Redesigning a minibinder for an archaeal histidine-modifying enzyme

The surface this binder covered was formed by two exposed strands and the helices and loops beside them, offering backbone for hydrogen bonding and several hydrophobic side chains. It belongs to 2-(3-amino-3-carboxypropyl)histidine synthase from a Candidatus Woesearchaeota archaeon, and the sequence shown may be one domain of that enzyme.

Target: MRLEFIDVKFKKQIILPKEYLEQLPKKVMLFLNIQFHDQYESIKKQLESCGIIVHTTRPKHAWHDGQILGCSVEDWSAVDAEGFVYIGDGLFHPKALLFKNDRPVFIFDPKTEKTRVLTREDITAIVRSRQGAKATFLVSKQVGVLITTKYGQSRLEPAIKLQEKFPDKTFHFLLADVIDFSKLEDFPFIEVFVNTACPRVMDDFEKVPRPMVNLDELGIVW

Starting minibinder, 87 residues: MRVRIQIGDKKFEKDFPPNQPRLELLDGKGVAASRIGNSIYVYIPALKMSLIITDKPVPATLKSDDKSIEVESTYRGDEIDVKIKIS

Folding the sequences together gives this model.
Amino acid sequence: MRLEFIDVKFKKQIILPKEYLEQLPKKVMLFLNIQFHDQYESIKKQLESCGIIVHTTRPKHAWHDGQILGCSVEDWSAVDAEGFVYIGDGLFHPKALLFKNDRPVFIFDPKTEKTRVLTREDITAIVRSRQGAKATFLVSKQVGVLITTKYGQSRLEPAIKLQEKFPDKTFHFLLADVIDFSKLEDFPFIEVFVNTACPRVMDDFEKVPRPMVNLDELGIVW
Amino acid sequence: MRVRIQIGDKKFEKDFPPNQPRLELLDGKGVAASRIGNSIYVYIPALKMSLIITDKPVPATLKSDDKSIEVESTYRGDEIDVKIKIS
Repeated sequence: MRLEFIDVKFKKQIILPKEYLEQLPKKVMLFLNIQFHDQYESIKKQLESCGIIVHTTRPKHAWHDGQILGCSVEDWSAVDAEGFVYIGDGLFHPKALLFKNDRPVFIFDPKTEKTRVLTREDITAIVRSRQGAKATFLVSKQVGVLITTKYGQSRLEPAIKLQEKFPDKTFHFLLADVIDFSKLEDFPFIEVFVNTACPRVMDDFEKVPRPMVNLDELGIVW
Repeated sequence: MRVRIQIGDKKFEKDFPPNQPRLELLDGKGVAASRIGNSIYVYIPALKMSLIITDKPVPATLKSDDKSIEVESTYRGDEIDVKIKIS
């Protein structure tokens, strides 16, 4: 017996529990893990049947409404929503939302059917470290810019934009195929580092011996 | 460590001992280099740009709409060849 023809039919339709729906604020933004995106409208209708206003948005470069793409984190403060609904497993995307947004994330995991609410308090140590690193960047003169050379081509525009935006700072571009944070101690004349790679490295910034900021924290799109 | 740097048509070659991490003006206009551990620091004043080439050989291209910087580095025992092309 083979199951490869049946695996599409085994995709469970997501039904939000009444208890989950009752805890939600009246205005939300809806985000789904990519594997559940075919159910966006069904879940939106379930929320709306309870009198909840769902702000529909399509993130930059997204193909689907409510999709969270790759490593990008967007600031949704302009949207009149009191919270985020996230449908999926894991905490990566819920935590990413909290870096730029000070509103609760109401999580439903379709695989375990468990719920959880995350707030900025759940990422306080990371947020404080990021705020401290940004303050250090603003007063620093000697800045290191980490550029991965993996797969042969990287964009020069972030480096140009940094020099234009902060002309009184000196930028040192560190080229590496894999960013080895332990080697940053070789450059004590560099006061702060700028990460141009995936922001997922942010969860490991506690292990970096030097202050580090992401490009988007400096207002530079990458 | 013996370091060979080519920038465009210009070639530079110097021995950088491990205990002298001083910025040395290479013979030619506006290029300076230093050794930091096994990494090679290169300053190009005309571009207001410092490049740190780590101790792993990496081909790299940094590209914008109107500029490209290509860097190749190759280690051969206690020698490194660095080729930098700006276009």

Nothing was assayed, so all structures and effects on binding here are predictions. Initially, the binder's fifth strand paired with target F173 and L175, and its sixth with target G152, S154 and L156. Each trial made substitutions in the template, meaning the best binder so far, and was judged against it.

The first trial concerned V71L, and predicted binding held. In the binder's seventh strand, valine had rested against target L175. The longer leucine only grazed it, and binder L62 lost touch with target I147. The template stayed.

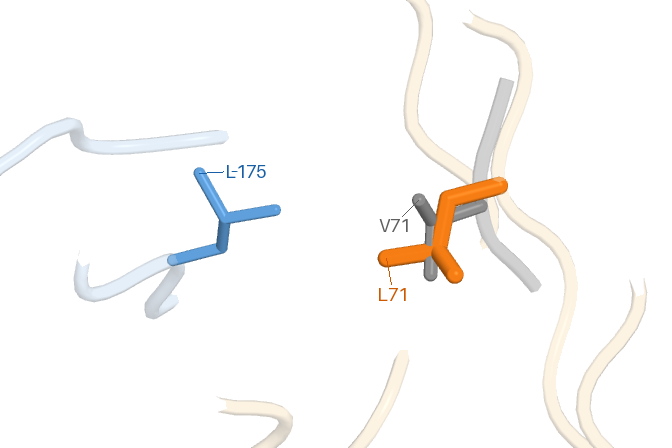
V71L beside target L175, with the old side chain gray, the new one orange and target residues blue. In every panel, a dashed line is a polar contact in that particular model; the description keeps to bonds found in a majority of the models.

S50I and L62F together yielded a far looser predicted binder. In the pairing strands, the serine had hydrogen-bonded to target H172, and the leucine had nestled among target I147, S154 and L156. The variant could not be placed reliably, so crowding by the larger side chains is only a guess.

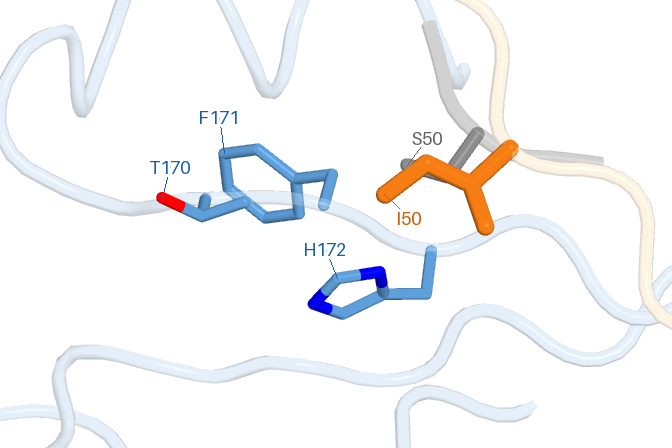
S50I laid onto the earlier design's pose, with target T170, F171 and H172.

The computed effect of L62Y with I69F was a reduction in binding. Both original side chains had touched target L156, the isoleucine from the seventh strand. Two aromatic rings may have been too bulky there, but the binding geometry was uncertain.

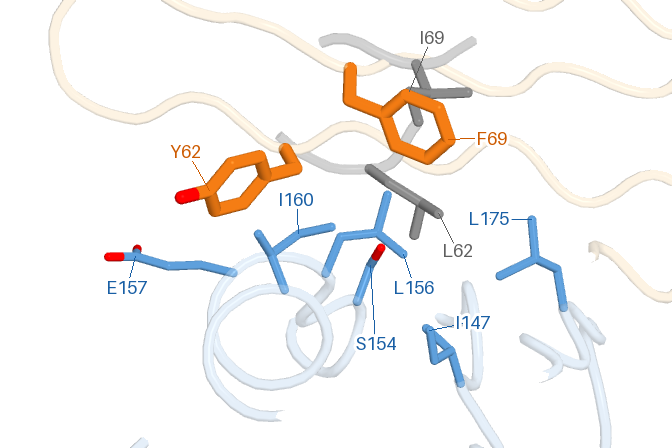
L62Y and I69F with target I147, S154, L156, E157, I160 and L175.

When L62D and S64Q were introduced, predicted binding was severely impaired. The loop serine had lain against target L156 and E157. Again no trustworthy arrangement emerged, though aspartate would plausibly be costly in the leucine's hydrophobic surroundings.

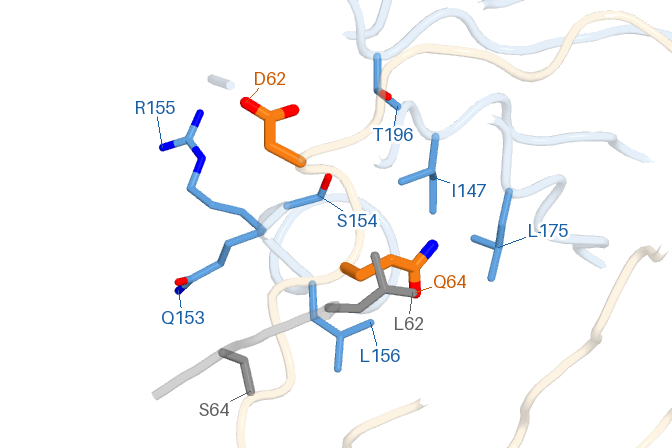
S64Q and L62D laid onto the earlier design's pose, with target I147, Q153, S154, R155, L156, L175 and T196.

Next came P59R, and predicted binding improved. The sixth-strand proline had skimmed target G152, and arginine merely brushed that residue and target T149. Elsewhere, binder S39 met target F187, while binder S50 lost its hydrogen bond to target H172 and binder L51 left target F173. These contacts do not explain the gain, though removing proline may have eased the strand. This became the template.

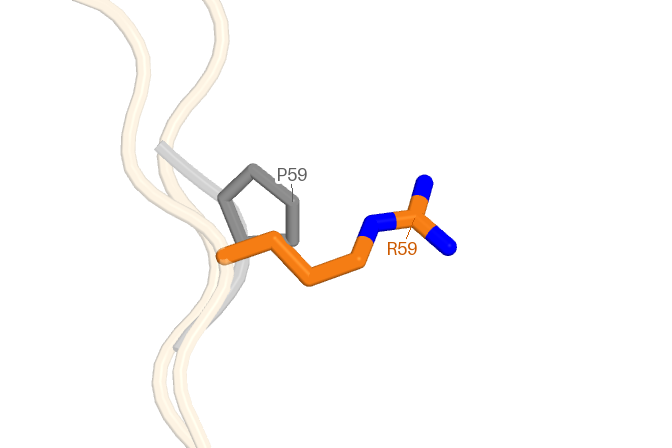
P59R, with no target residue close enough to be drawn.

T54S, applied to that template, yielded a tighter predicted binder. In the loop after the fifth strand, threonine had touched target A176 and hydrogen-bonded to the backbone of target L175. Serine kept the A176 contact and bonded to L175 through its own backbone, perhaps extending the strand pairing. It was carried forward.

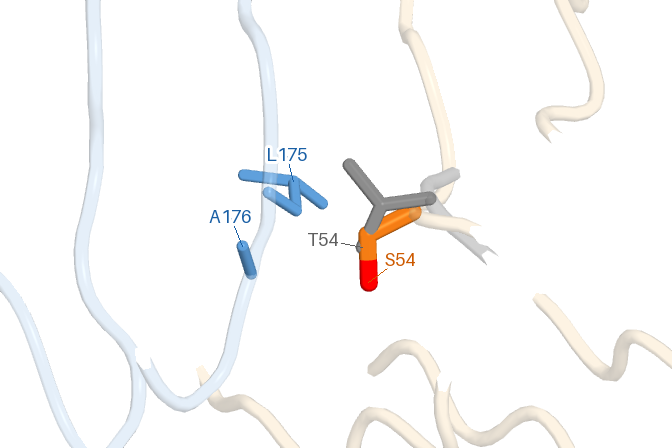
T54S with target L175 and A176.

The effect of S54G was a drop in modelled binding. Glycine preserved the backbone bond to target L175 but lost the contact with target A176, suggesting that a side chain was useful here for packing or for restraining the loop. Serine stayed.

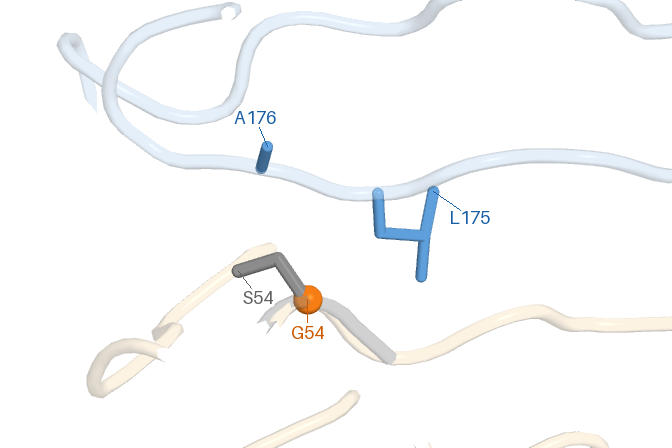
S54G with target L175 and A176.

With Y41F and K63R introduced, predicted binding was impaired. The fourth-strand tyrosine had touched and hydrogen-bonded to target H172, whereas phenylalanine, lacking the hydroxyl, leaned on target F189. Arginine kept the lysine's backbone bonds to target S154 and L156. The missing hydroxyl is the likelier cause, although binder S50 regained its bond to target H172.

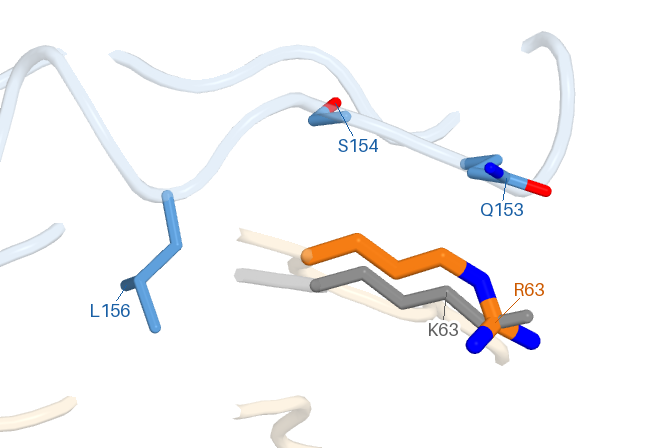
K63R with target Q153, S154 and L156.

For S50I with K63E, computed binding worsened sharply. Isoleucine kept the backbone pairing with target F173 but lost the serine's contact with target H172, and binder Y41 also left that histidine. Glutamate retained its backbone bonds and added a hydrogen bond to target Q153. Disruption around the histidine seems plausible, but the charge reversal could also have mattered.

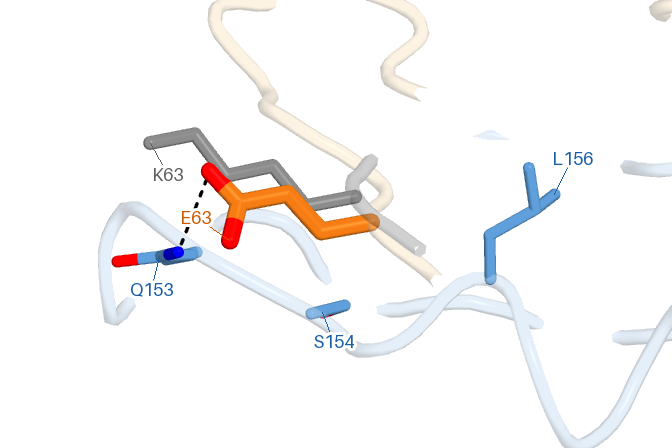
K63E with target Q153, S154 and L156.

R59T yielded a binder predicted to match the template, which kept its arginine. Threonine only skirted target T149, much as arginine had. This suggests that the earlier gain owed more to losing proline than to adding a charge.

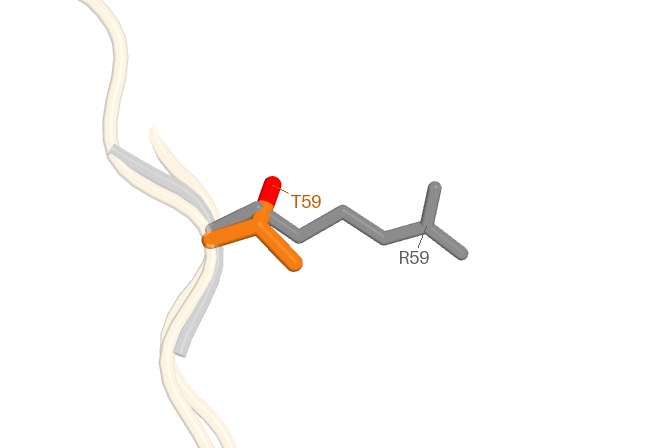
R59T, with no target residue near enough to appear.

The joint effect of Y41Q and S54V was an improvement in predicted binding. Glutamine gave up the ring's packing against target H172 but kept a hydrogen bond to it, and binder S50 bonded to it again. Valine retained the backbone bond to target L175 while trading target A176 for L174 and F187, natural partners for a nonpolar side chain. Neither substitution was tried alone, and both entered the template.

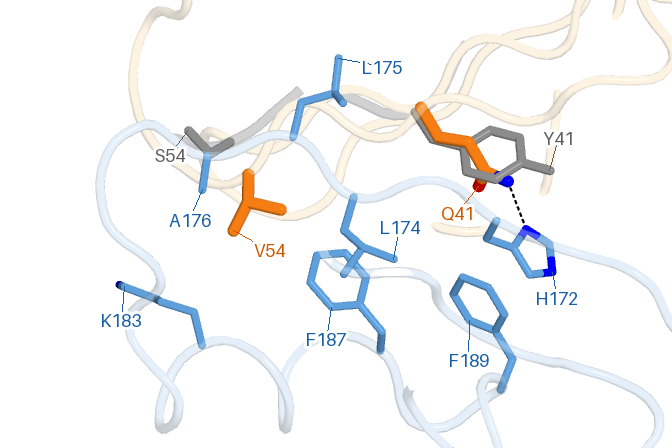
S54V and Y41Q with target H172, L174, L175, A176, K183, F187 and F189.

When K48R and K63R were introduced, modelled binding did not change appreciably. Binder position 48, in the fifth strand, kept its backbone bond to target Q163, and position 63 kept those to target S154 and L156. Backbone contacts can survive such conservative swaps. The lysines stayed.

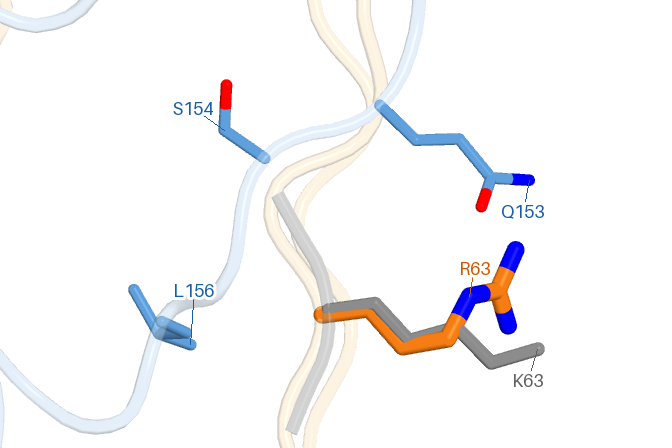
K63R beside target Q153, S154 and L156.

Then came I52L, and predicted binding fell steeply. The fifth-strand isoleucine had pressed against target L174 and F187 while pairing with target F173 and L175. Leucine added contacts with target H172 and F173, yet both it and binder V54 lost their backbone bonds to target L175. Moving the side chain's branch point apparently disturbed the pairing.

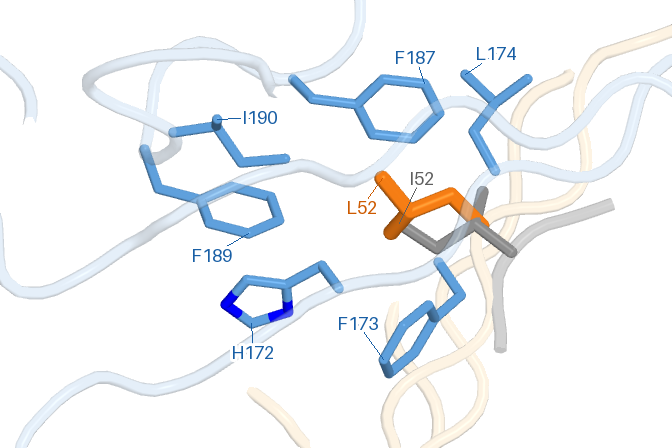
I52L with target H172, F173, L174, F187, F189 and I190.

S39A with A60S yielded a looser predicted binder. Position 39, in the binder's fourth strand, still touched target F187, and position 60, in the sixth, still touched target T149. The unchanged contacts leave the decline unexplained.

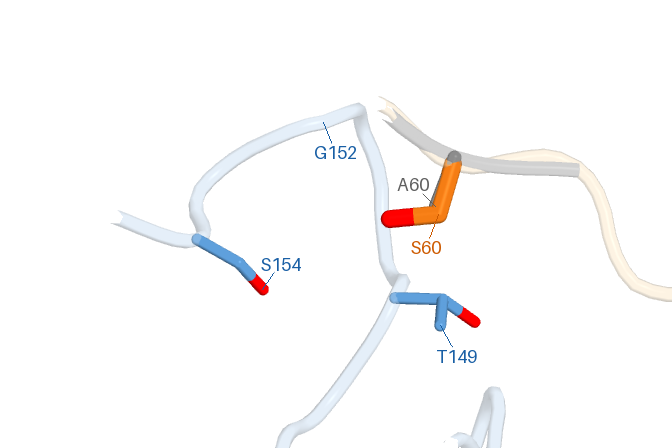
A60S with target T149, G152 and S154.

The effect of L51E was a large reduction in computed binding. The fifth-strand leucine had lain against target F173, and glutamate touched both F173 and L175. Putting a charge among these hydrophobic side chains was probably costly. Binder V54 also lost contact with target F187.

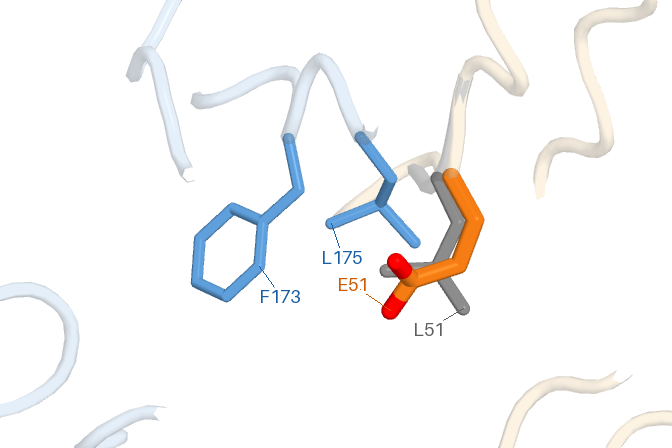
L51E with target F173 and L175.

Introducing I52V and A60P impaired predicted binding. Valine kept the isoleucine's partners and backbone bonds, and proline still touched target T149, but binder L62 lost contact with target I147 and L175. Proline may have distorted the sixth strand, or the smaller valine may have filled its site less well.

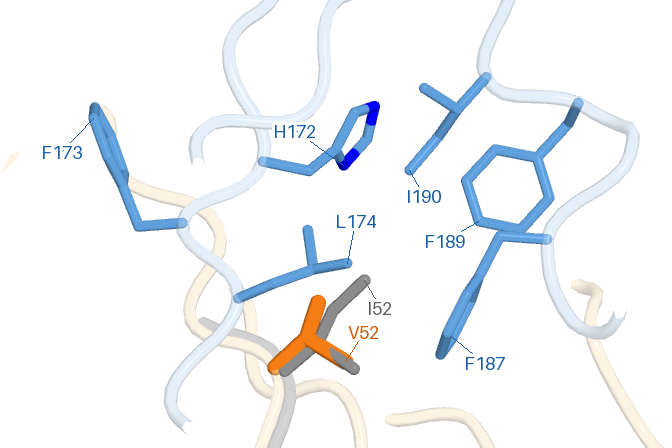
I52V with target H172, F173, L174, F187, F189 and I190.

In the trial of S50P with K67R, modelled binding worsened. Proline remained against target H172, but neither it nor binder Q41 hydrogen-bonded to that residue, and binder K48 lost its bond to target Q163. The loop arginine scarcely reached target L156, where lysine had rested. Either substitution could have contributed.

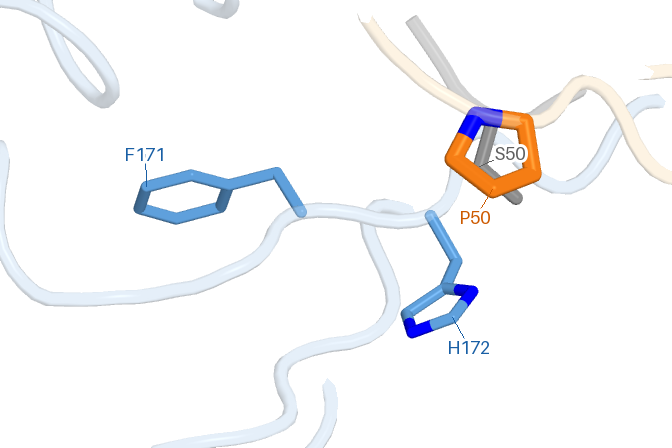
S50P with target F171 and H172.

The best design overall carried Y41Q, T54V (by way of serine) and P59R. It was predicted to bind far better than the starting binder, with a confidently modelled interface.

Final design: MRVRIQIGDKKFEKDFPPNQPRLELLDGKGVAASRIGNSIQVYIPALKMSLIIVDKPVRATLKSDDKSIEVESTYRGDEIDVKIKIS

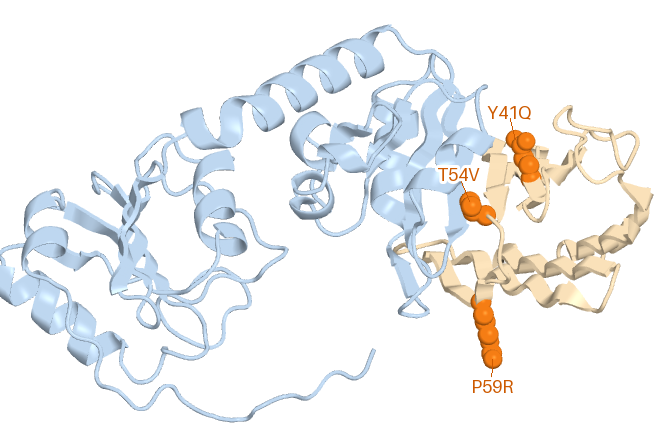
The final complex, with the target pale blue, the binder pale orange and side chains that differ from the start as orange spheres.

For this target, the predictions favor preserving both stretches of backbone pairing: binder positions 50, 52 and 54 with target F173 and L175, and positions 61 and 63 with target G152, S154 and L156. Around these, they favor hydrophobic side chains of the proper shape, with leucine at binder 51, isoleucine at 52 and leucine at 62. Beside target H172, they favor serine at binder 50 and a hydrogen-bonding side chain at 41. Glutamine there worked together with valine at 54, which reached target L174 and F187. Position 59 accepted arginine or threonine.

The clearest things to avoid, by these predictions, are glutamate at binder 51, leucine at 52, glycine at 54 and proline at 59. Aromatic rings or aspartate at 62, and isoleucine or proline at 50, also look unfavorable, although each was tried only alongside another substitution.